Biochemist: The target is GrlR, a T3SS negative regulator from Xanthomonadaceae.

Its sequence is: MKDGIYHVRFLSNRKGVGEGIAVFKEGSVNGGDSGYTYSRSKQGDGAGFTTKLTIKRWDPGSESVFGGLDQFELVFRGDATDARFSANGSIVGRSEATLVVEGRYLTPAL

The starting minibinder is: QRSSRETAIAARTAALKEATWDQLLQMRTPRDRRRYLEGLLKRAEELGEAGDRFRRFLRDQLANVREAEEFERQQ

The two are predicted to dock like this:
Amino acid sequence: MKDGIYHVRFLSNRKGVGEGIAVFKEGSVNGGDSGYTYSRSKQGDGAGFTTKLTIKRWDPGSESVFGGLDQFELVFRGDATDARFSANGSIVGRSEATLVVEGRYLTPAL
Amino acid sequence: QRSSRETAIAARTAALKEATWDQLLQMRTPRDRRRYLEGLLKRAEELGEAGDRFRRFLRDQLANVREAEEFERQQ
């Protein structure tokens, strides 16, 4: 999966569907949507992956696809091509709260 | 030839997934999403074996939507 800015779309088994932006660069992930930031520190490369992502509310009135949590971690496992990825994830410590996510490349990351 | 056919199947699968996400994002309730996905999965049978990955995608979304609908009913 190449570094870049990705459009992400996701659907949970709880509150619904959402979309956002994720920037992949040199093993790090940074991004967000209308209510939450996403972050992951630098990690190694791979075609198949497991990753952990910190999700943090920035807009006090927003709810995530899992409801009104202020901060949580998601763990994902999935597959990627050069310009697309798909993954399944759950809230760390609450494996019954699940999420599917699809990402597509938009533009290079500077 | 196999590489070209596999590329065409992958491209079609990606396009179908894109259209599906666009529709799901416009819907407001798990019930509407479930109805849409059930109908789409039925129509996706026409794709035969070339549609295996797309049908798997639909089933995964449908499982999540059904759980979301159940969760909503318990609120």

Structural biologist: All structures and binding effects here are computed predictions, untested by experiment.

Biochemist: What does E18V do to the binder?

Structural biologist: Predicted affinity decreases sharply. In the parent, Glu18 on helix 1 forms salt bridges with the target's Arg9, Arg84 and Arg104, whereas the mutant cannot be placed reliably. Valine has no charge to offer these arginines, which probably explains the loss.

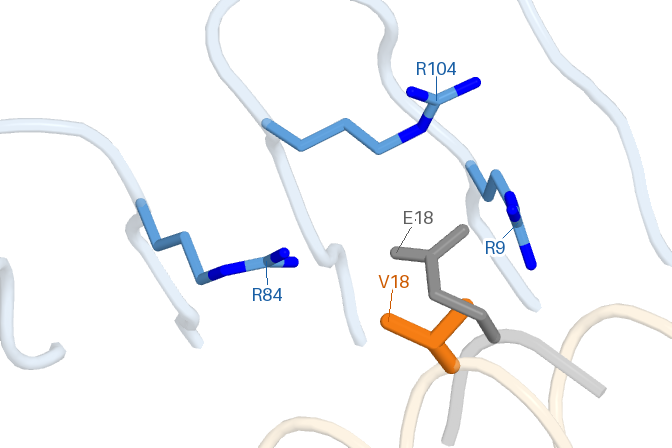
Close-up of E18V, with the old side chain gray, the new one orange, and target Arg9, Arg84 and Arg104 blue. The close-ups each come from a single predicted structure, whose polar contacts are dashed; the text counts only contacts that most of the models share.

Biochemist: And L25V/F57W?

Structural biologist: The pair is predicted to be very damaging. The parent's Leu25, on helix 1, rests against target Arg9, Val17, Gly18 and Glu19, and its Phe57, on helix 3, against target Glu102. No convincing complex emerges, and either mutation could be responsible.

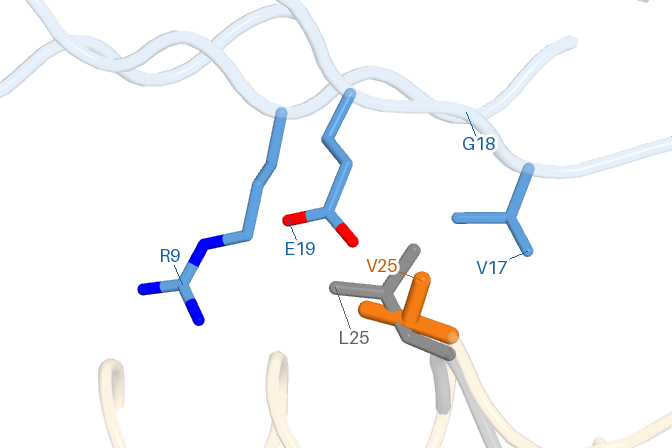
L25V beside target Arg9, Val17, Gly18 and Glu19.

Biochemist: What about L25F/A68G?

Structural biologist: Computed binding goes down steeply, leaving no dependable pose. Binder Ala68, on helix 3, touches target Asn13 and Arg14 and shares a backbone hydrogen bond with that asparagine. Glycine might loosen the helix, or phenylalanine might crowd position 25; the effects aren't separated.

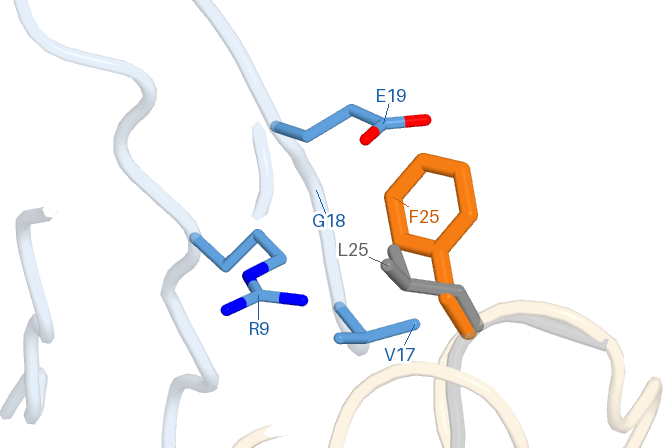
L25F laid onto the parent's pose, with target Arg9, Val17, Gly18 and Glu19.

Biochemist: How does F71L fare?

Structural biologist: It is predicted to be tolerated, without a gain, so the parent stays. Leucine lies against target Arg14 as phenylalanine does, suggesting that this helix 3 position needs no aromatic ring.

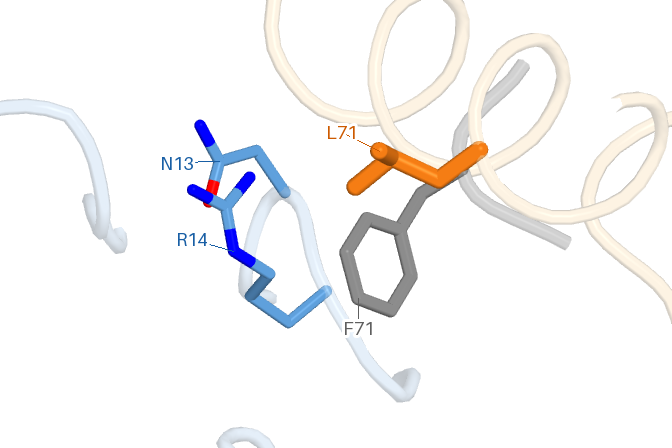
F71L with target Asn13 and Arg14.

Biochemist: What happens with A14E?

Structural biologist: Predicted affinity is about unchanged, and the mutation isn't kept. Ala14 on binder helix 1 only grazes target Arg84, while glutamate reaches it and forms a salt bridge. It also approaches the target's Glu102, so repulsion may cancel the benefit. New contacts elsewhere, with target Leu11 and Ser12, bring no net gain.

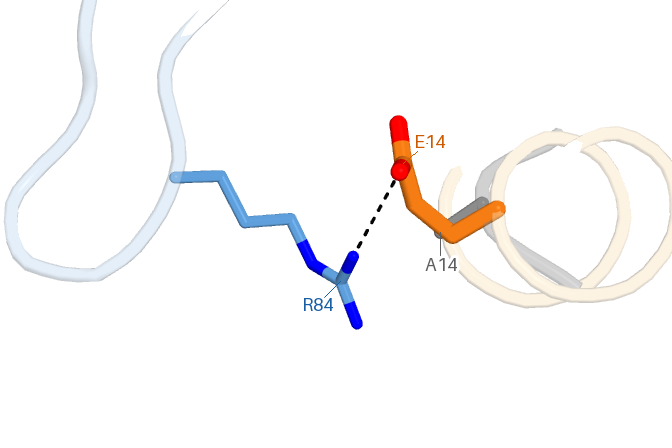
A14E next to target Arg84.

Biochemist: And F57Y?

Structural biologist: The predicted effect is negative. Binder Phe57 sits against target Glu102, but tyrosine hardly meets it. The added hydroxyl may be awkward to accommodate, and a new contact between binder Asn64 and target Ser12 doesn't compensate.

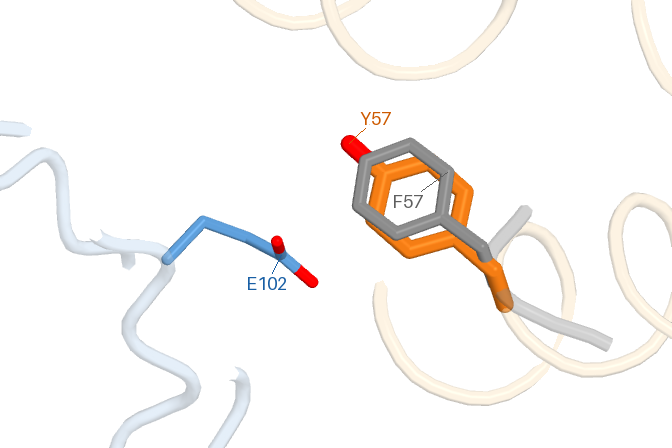
F57Y next to target Glu102.

Biochemist: What does E18Q do?

Structural biologist: Computed binding goes down a long way. The salt bridges to target Arg9, Arg84 and Arg104 give way to a backbone hydrogen bond with Arg9. Glutamine is about the size of glutamate but neutral, which points to charge as what matters here.

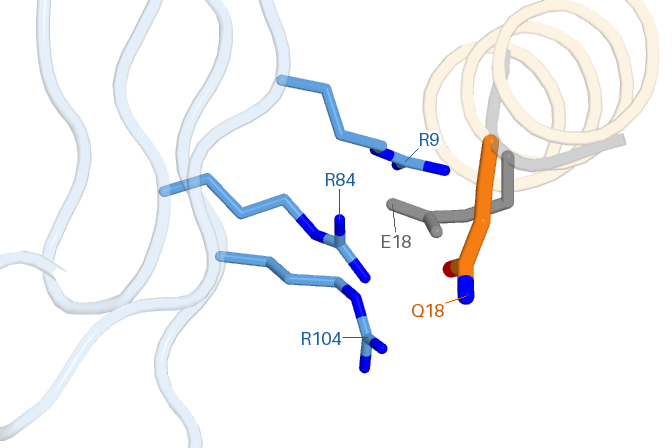
E18Q with target Arg9, Arg84 and Arg104.

Biochemist: How about D22G/Q61E?

Structural biologist: The predicted effect is strongly negative, with no trustworthy placement. In the parent, Asp22 on helix 1 brushes target Arg9, and Gln61 on helix 3 skims target Leu11 and Val100. Glycine removes an acid near an arginine and may weaken the helix, while glutamate brings charge to a nonpolar patch. Either could hurt.

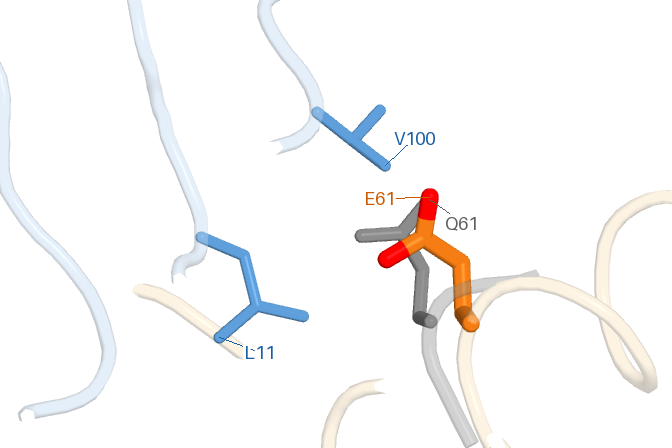
Q61E with target Leu11 and Val100.

Biochemist: And R33L?

Structural biologist: Predicted affinity decreases greatly. Arg33 on binder helix 2 leans on target Val17, and the mutant has no reliable pose. That contact doesn't explain the loss, since leucine would ordinarily suit a valine neighbor.

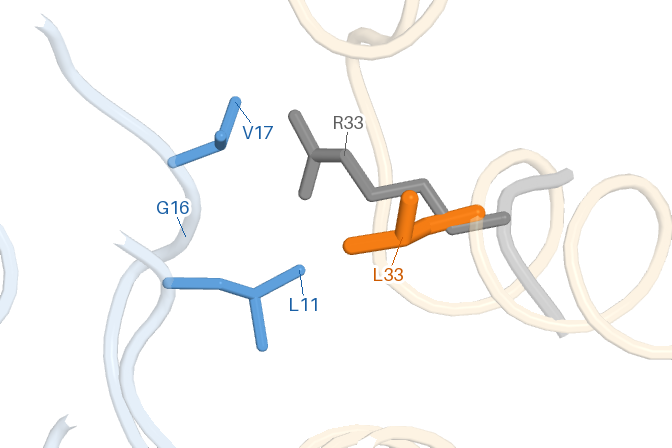
R33L laid onto the parent's pose, with target Leu11, Gly16 and Val17.

Biochemist: What comes of L24E?

Structural biologist: It is predicted to be severely damaging. Leu24 on binder helix 1 makes only glancing contact with target Leu11 and Val17, yet the mutant cannot be positioned with confidence. A charge may be costly beside those nonpolar residues, or may disturb the binder's own packing.

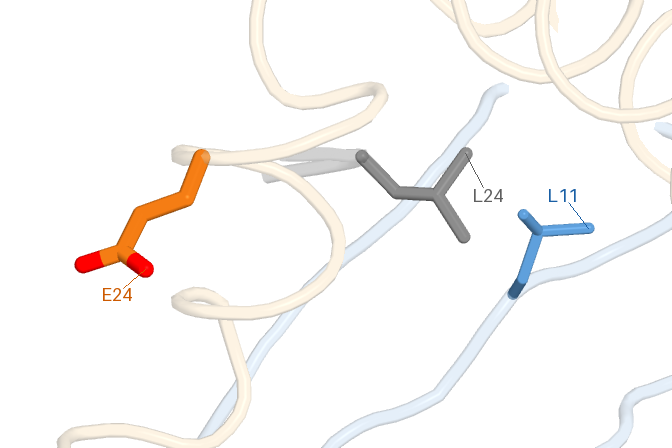
L24E laid onto the parent's pose, with target Leu11.

Biochemist: What about N64T?

Structural biologist: Predicted affinity increases, and this mutant replaces the starting design as the parent. Asn64 on binder helix 3 touches target Leu11 and Asn13 and hydrogen-bonds to Thr98. Threonine gives up that bond but adds target Ser12 to its contacts. Binder Gln61 also settles against target Leu11, while binder Ala68 leaves target Arg14. A snugger local fit may outweigh the losses.

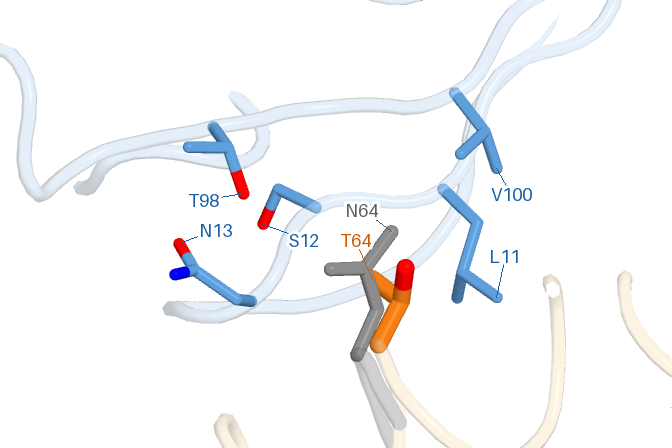
N64T among target Leu11, Ser12, Asn13, Thr98 and Val100.

Biochemist: And E18Q/F57Y on that parent?

Structural biologist: Computed binding goes down sharply. Binder Gln18 offers a hydrogen bond to target Arg9 in place of the salt bridges, and binder Tyr57 scarcely reaches target Glu102. A new hydrogen bond from binder Trp21 to that glutamate doesn't rescue the pair, consistent with each mutation being unfavorable alone.

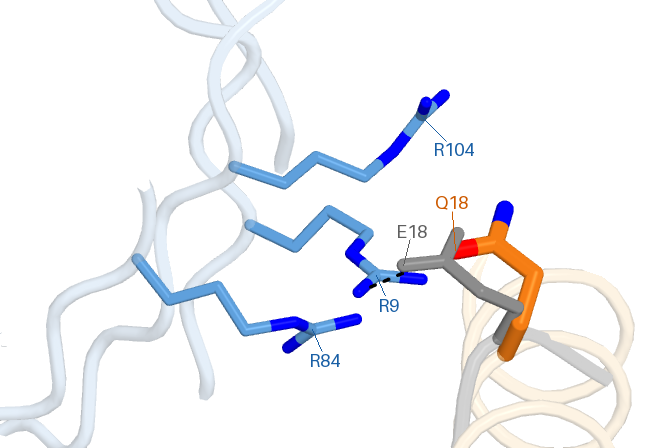
E18Q facing target Arg9, Arg84 and Arg104.

Biochemist: How does Q61L fare?

Structural biologist: It is predicted to be advantageous, and joins N64T in the parent. Binder Gln61 lies against target Leu11, whereas leucine spans both Leu11 and Val100. Covering these nonpolar strand residues with hydrocarbon is probably more favorable than burying an amide against them.

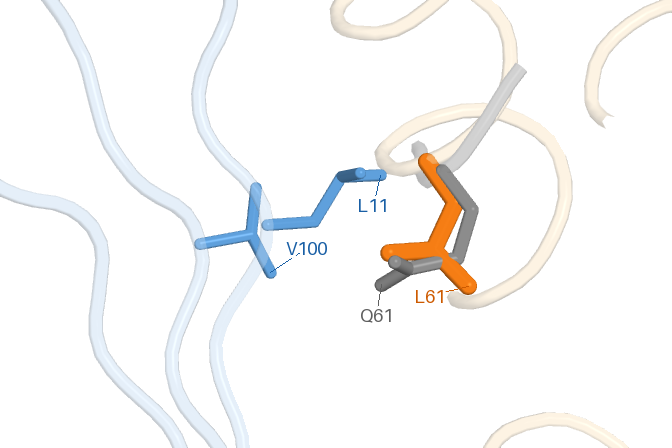
Q61L with target Leu11 and Val100.

Biochemist: What happens with E18D/T64N?

Structural biologist: The predicted effect is positive, so this becomes the parent, retaining Leu61. Binder Asp18 preserves the salt bridges to target Arg9, Arg84 and Arg104 and also nestles against Arg104. The restored binder Asn64 regains its hydrogen bond to target Thr98 but lacks threonine's contact with target Leu11, and binder Ala68 meets target Arg14 again. The shorter acid may fit better, or asparagine may suit a binder whose Leu61 covers the nonpolar patch. Neither mutation can be credited alone.

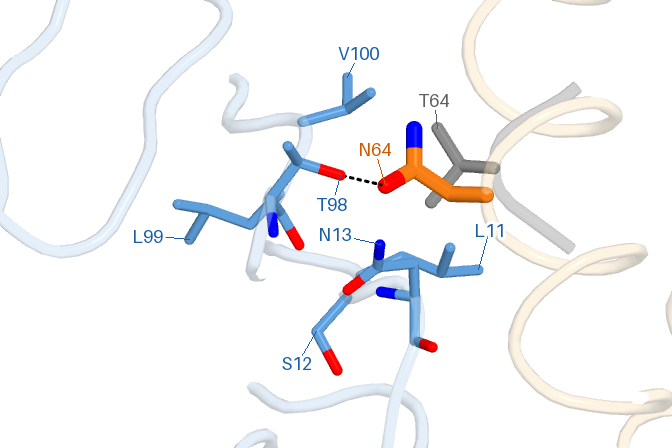
T64N among target Leu11, Ser12, Asn13, Thr98, Leu99 and Val100.

Biochemist: And L25A?

Structural biologist: Computed binding holds roughly level, and the parent stays. Alanine gives up most of leucine's contact, just brushing target Arg9 and Val17. Binder Asp18 also loses its salt bridges to target Arg9 and Arg104, while binder Trp21 gains a backbone hydrogen bond to target Arg9. The contacts don't readily explain why this costs so little.

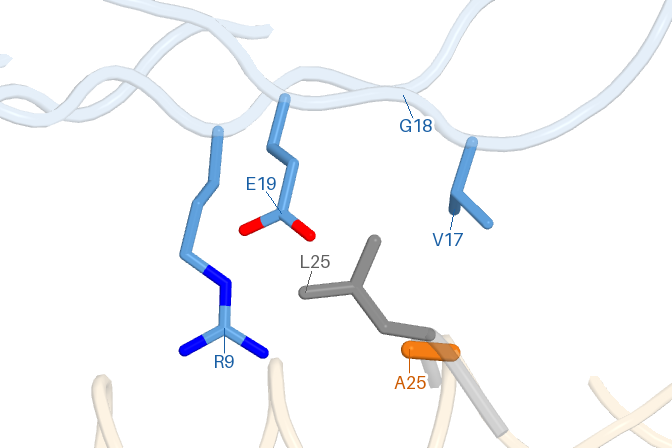
L25A beside target Arg9, Val17, Gly18 and Glu19.

Biochemist: What about L25F/F71E?

Structural biologist: The pair is predicted to be tolerated, with no advantage, and isn't carried forward. Binder Phe25 covers the same target residues as leucine, and binder Glu71 lies along target Arg14 without a salt bridge. Binder Asp18 fits less closely against target Arg104, and binder Trp21 loses target Val17. Phenylalanine can therefore fit at position 25, which casts suspicion on glycine in L25F/A68G, although the parents differ.

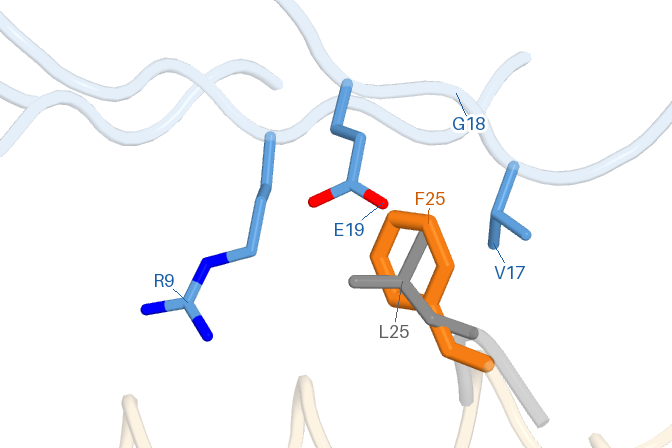
L25F beside target Arg9, Val17, Gly18 and Glu19.

Biochemist: Which design is best overall?

Structural biologist: The one carrying E18D/Q61L relative to the start, with position 64 back to asparagine. Its predicted affinity is far higher than the starting design's, and its interface is modeled confidently.

Its sequence is: QRSSRETAIAARTAALKDATWDQLLQMRTPRDRRRYLEGLLKRAEELGEAGDRFRRFLRDLLANVREAEEFERQQ

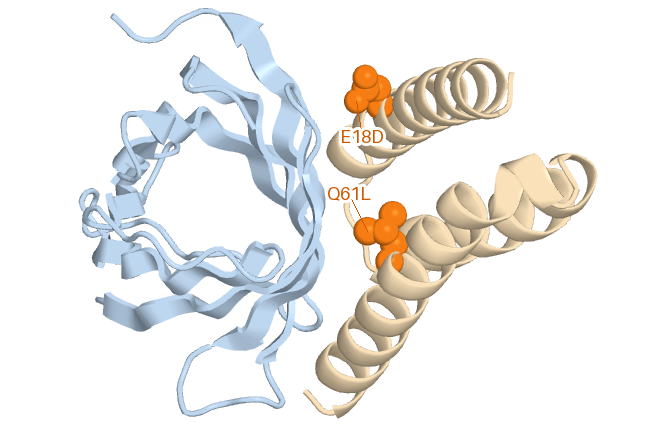
The final complex, with the target pale blue, the binder pale orange and the E18D/Q61L side chains as orange spheres.

Biochemist: So what does this target want from a binder?

Structural biologist: The predictions favor an acid at binder position 18, facing target Arg9, Arg84 and Arg104, and leucine at position 61, over target Leu11 and Val100. At position 64, a small polar side chain, asparagine or threonine, suits the target's Ser12 and Asn13. They also favor keeping binder Leu24, Arg33 and Phe57, despite their modest contacts.

In the final model, binder Trp21 lies across target Arg9, Phe10, Leu11, Val17 and Glu102, binder Lys17 and Asp22 pair with target Glu102 and Arg9 respectively, and binder Glu67 and Ala68 hydrogen-bond to the target loop at Asn13. None of these is mutated alone, so their importance is inferred. Binder positions 25 and 71 look more permissive, though two double mutants involving 25 fare badly.

The predictions argue against a neutral residue at binder position 18, glutamate at 24, leucine at 33 and tyrosine at 57. Glycine at 22 or 68, tryptophan at 57 and glutamate at 61 are also suspect, though only on the evidence of paired mutations.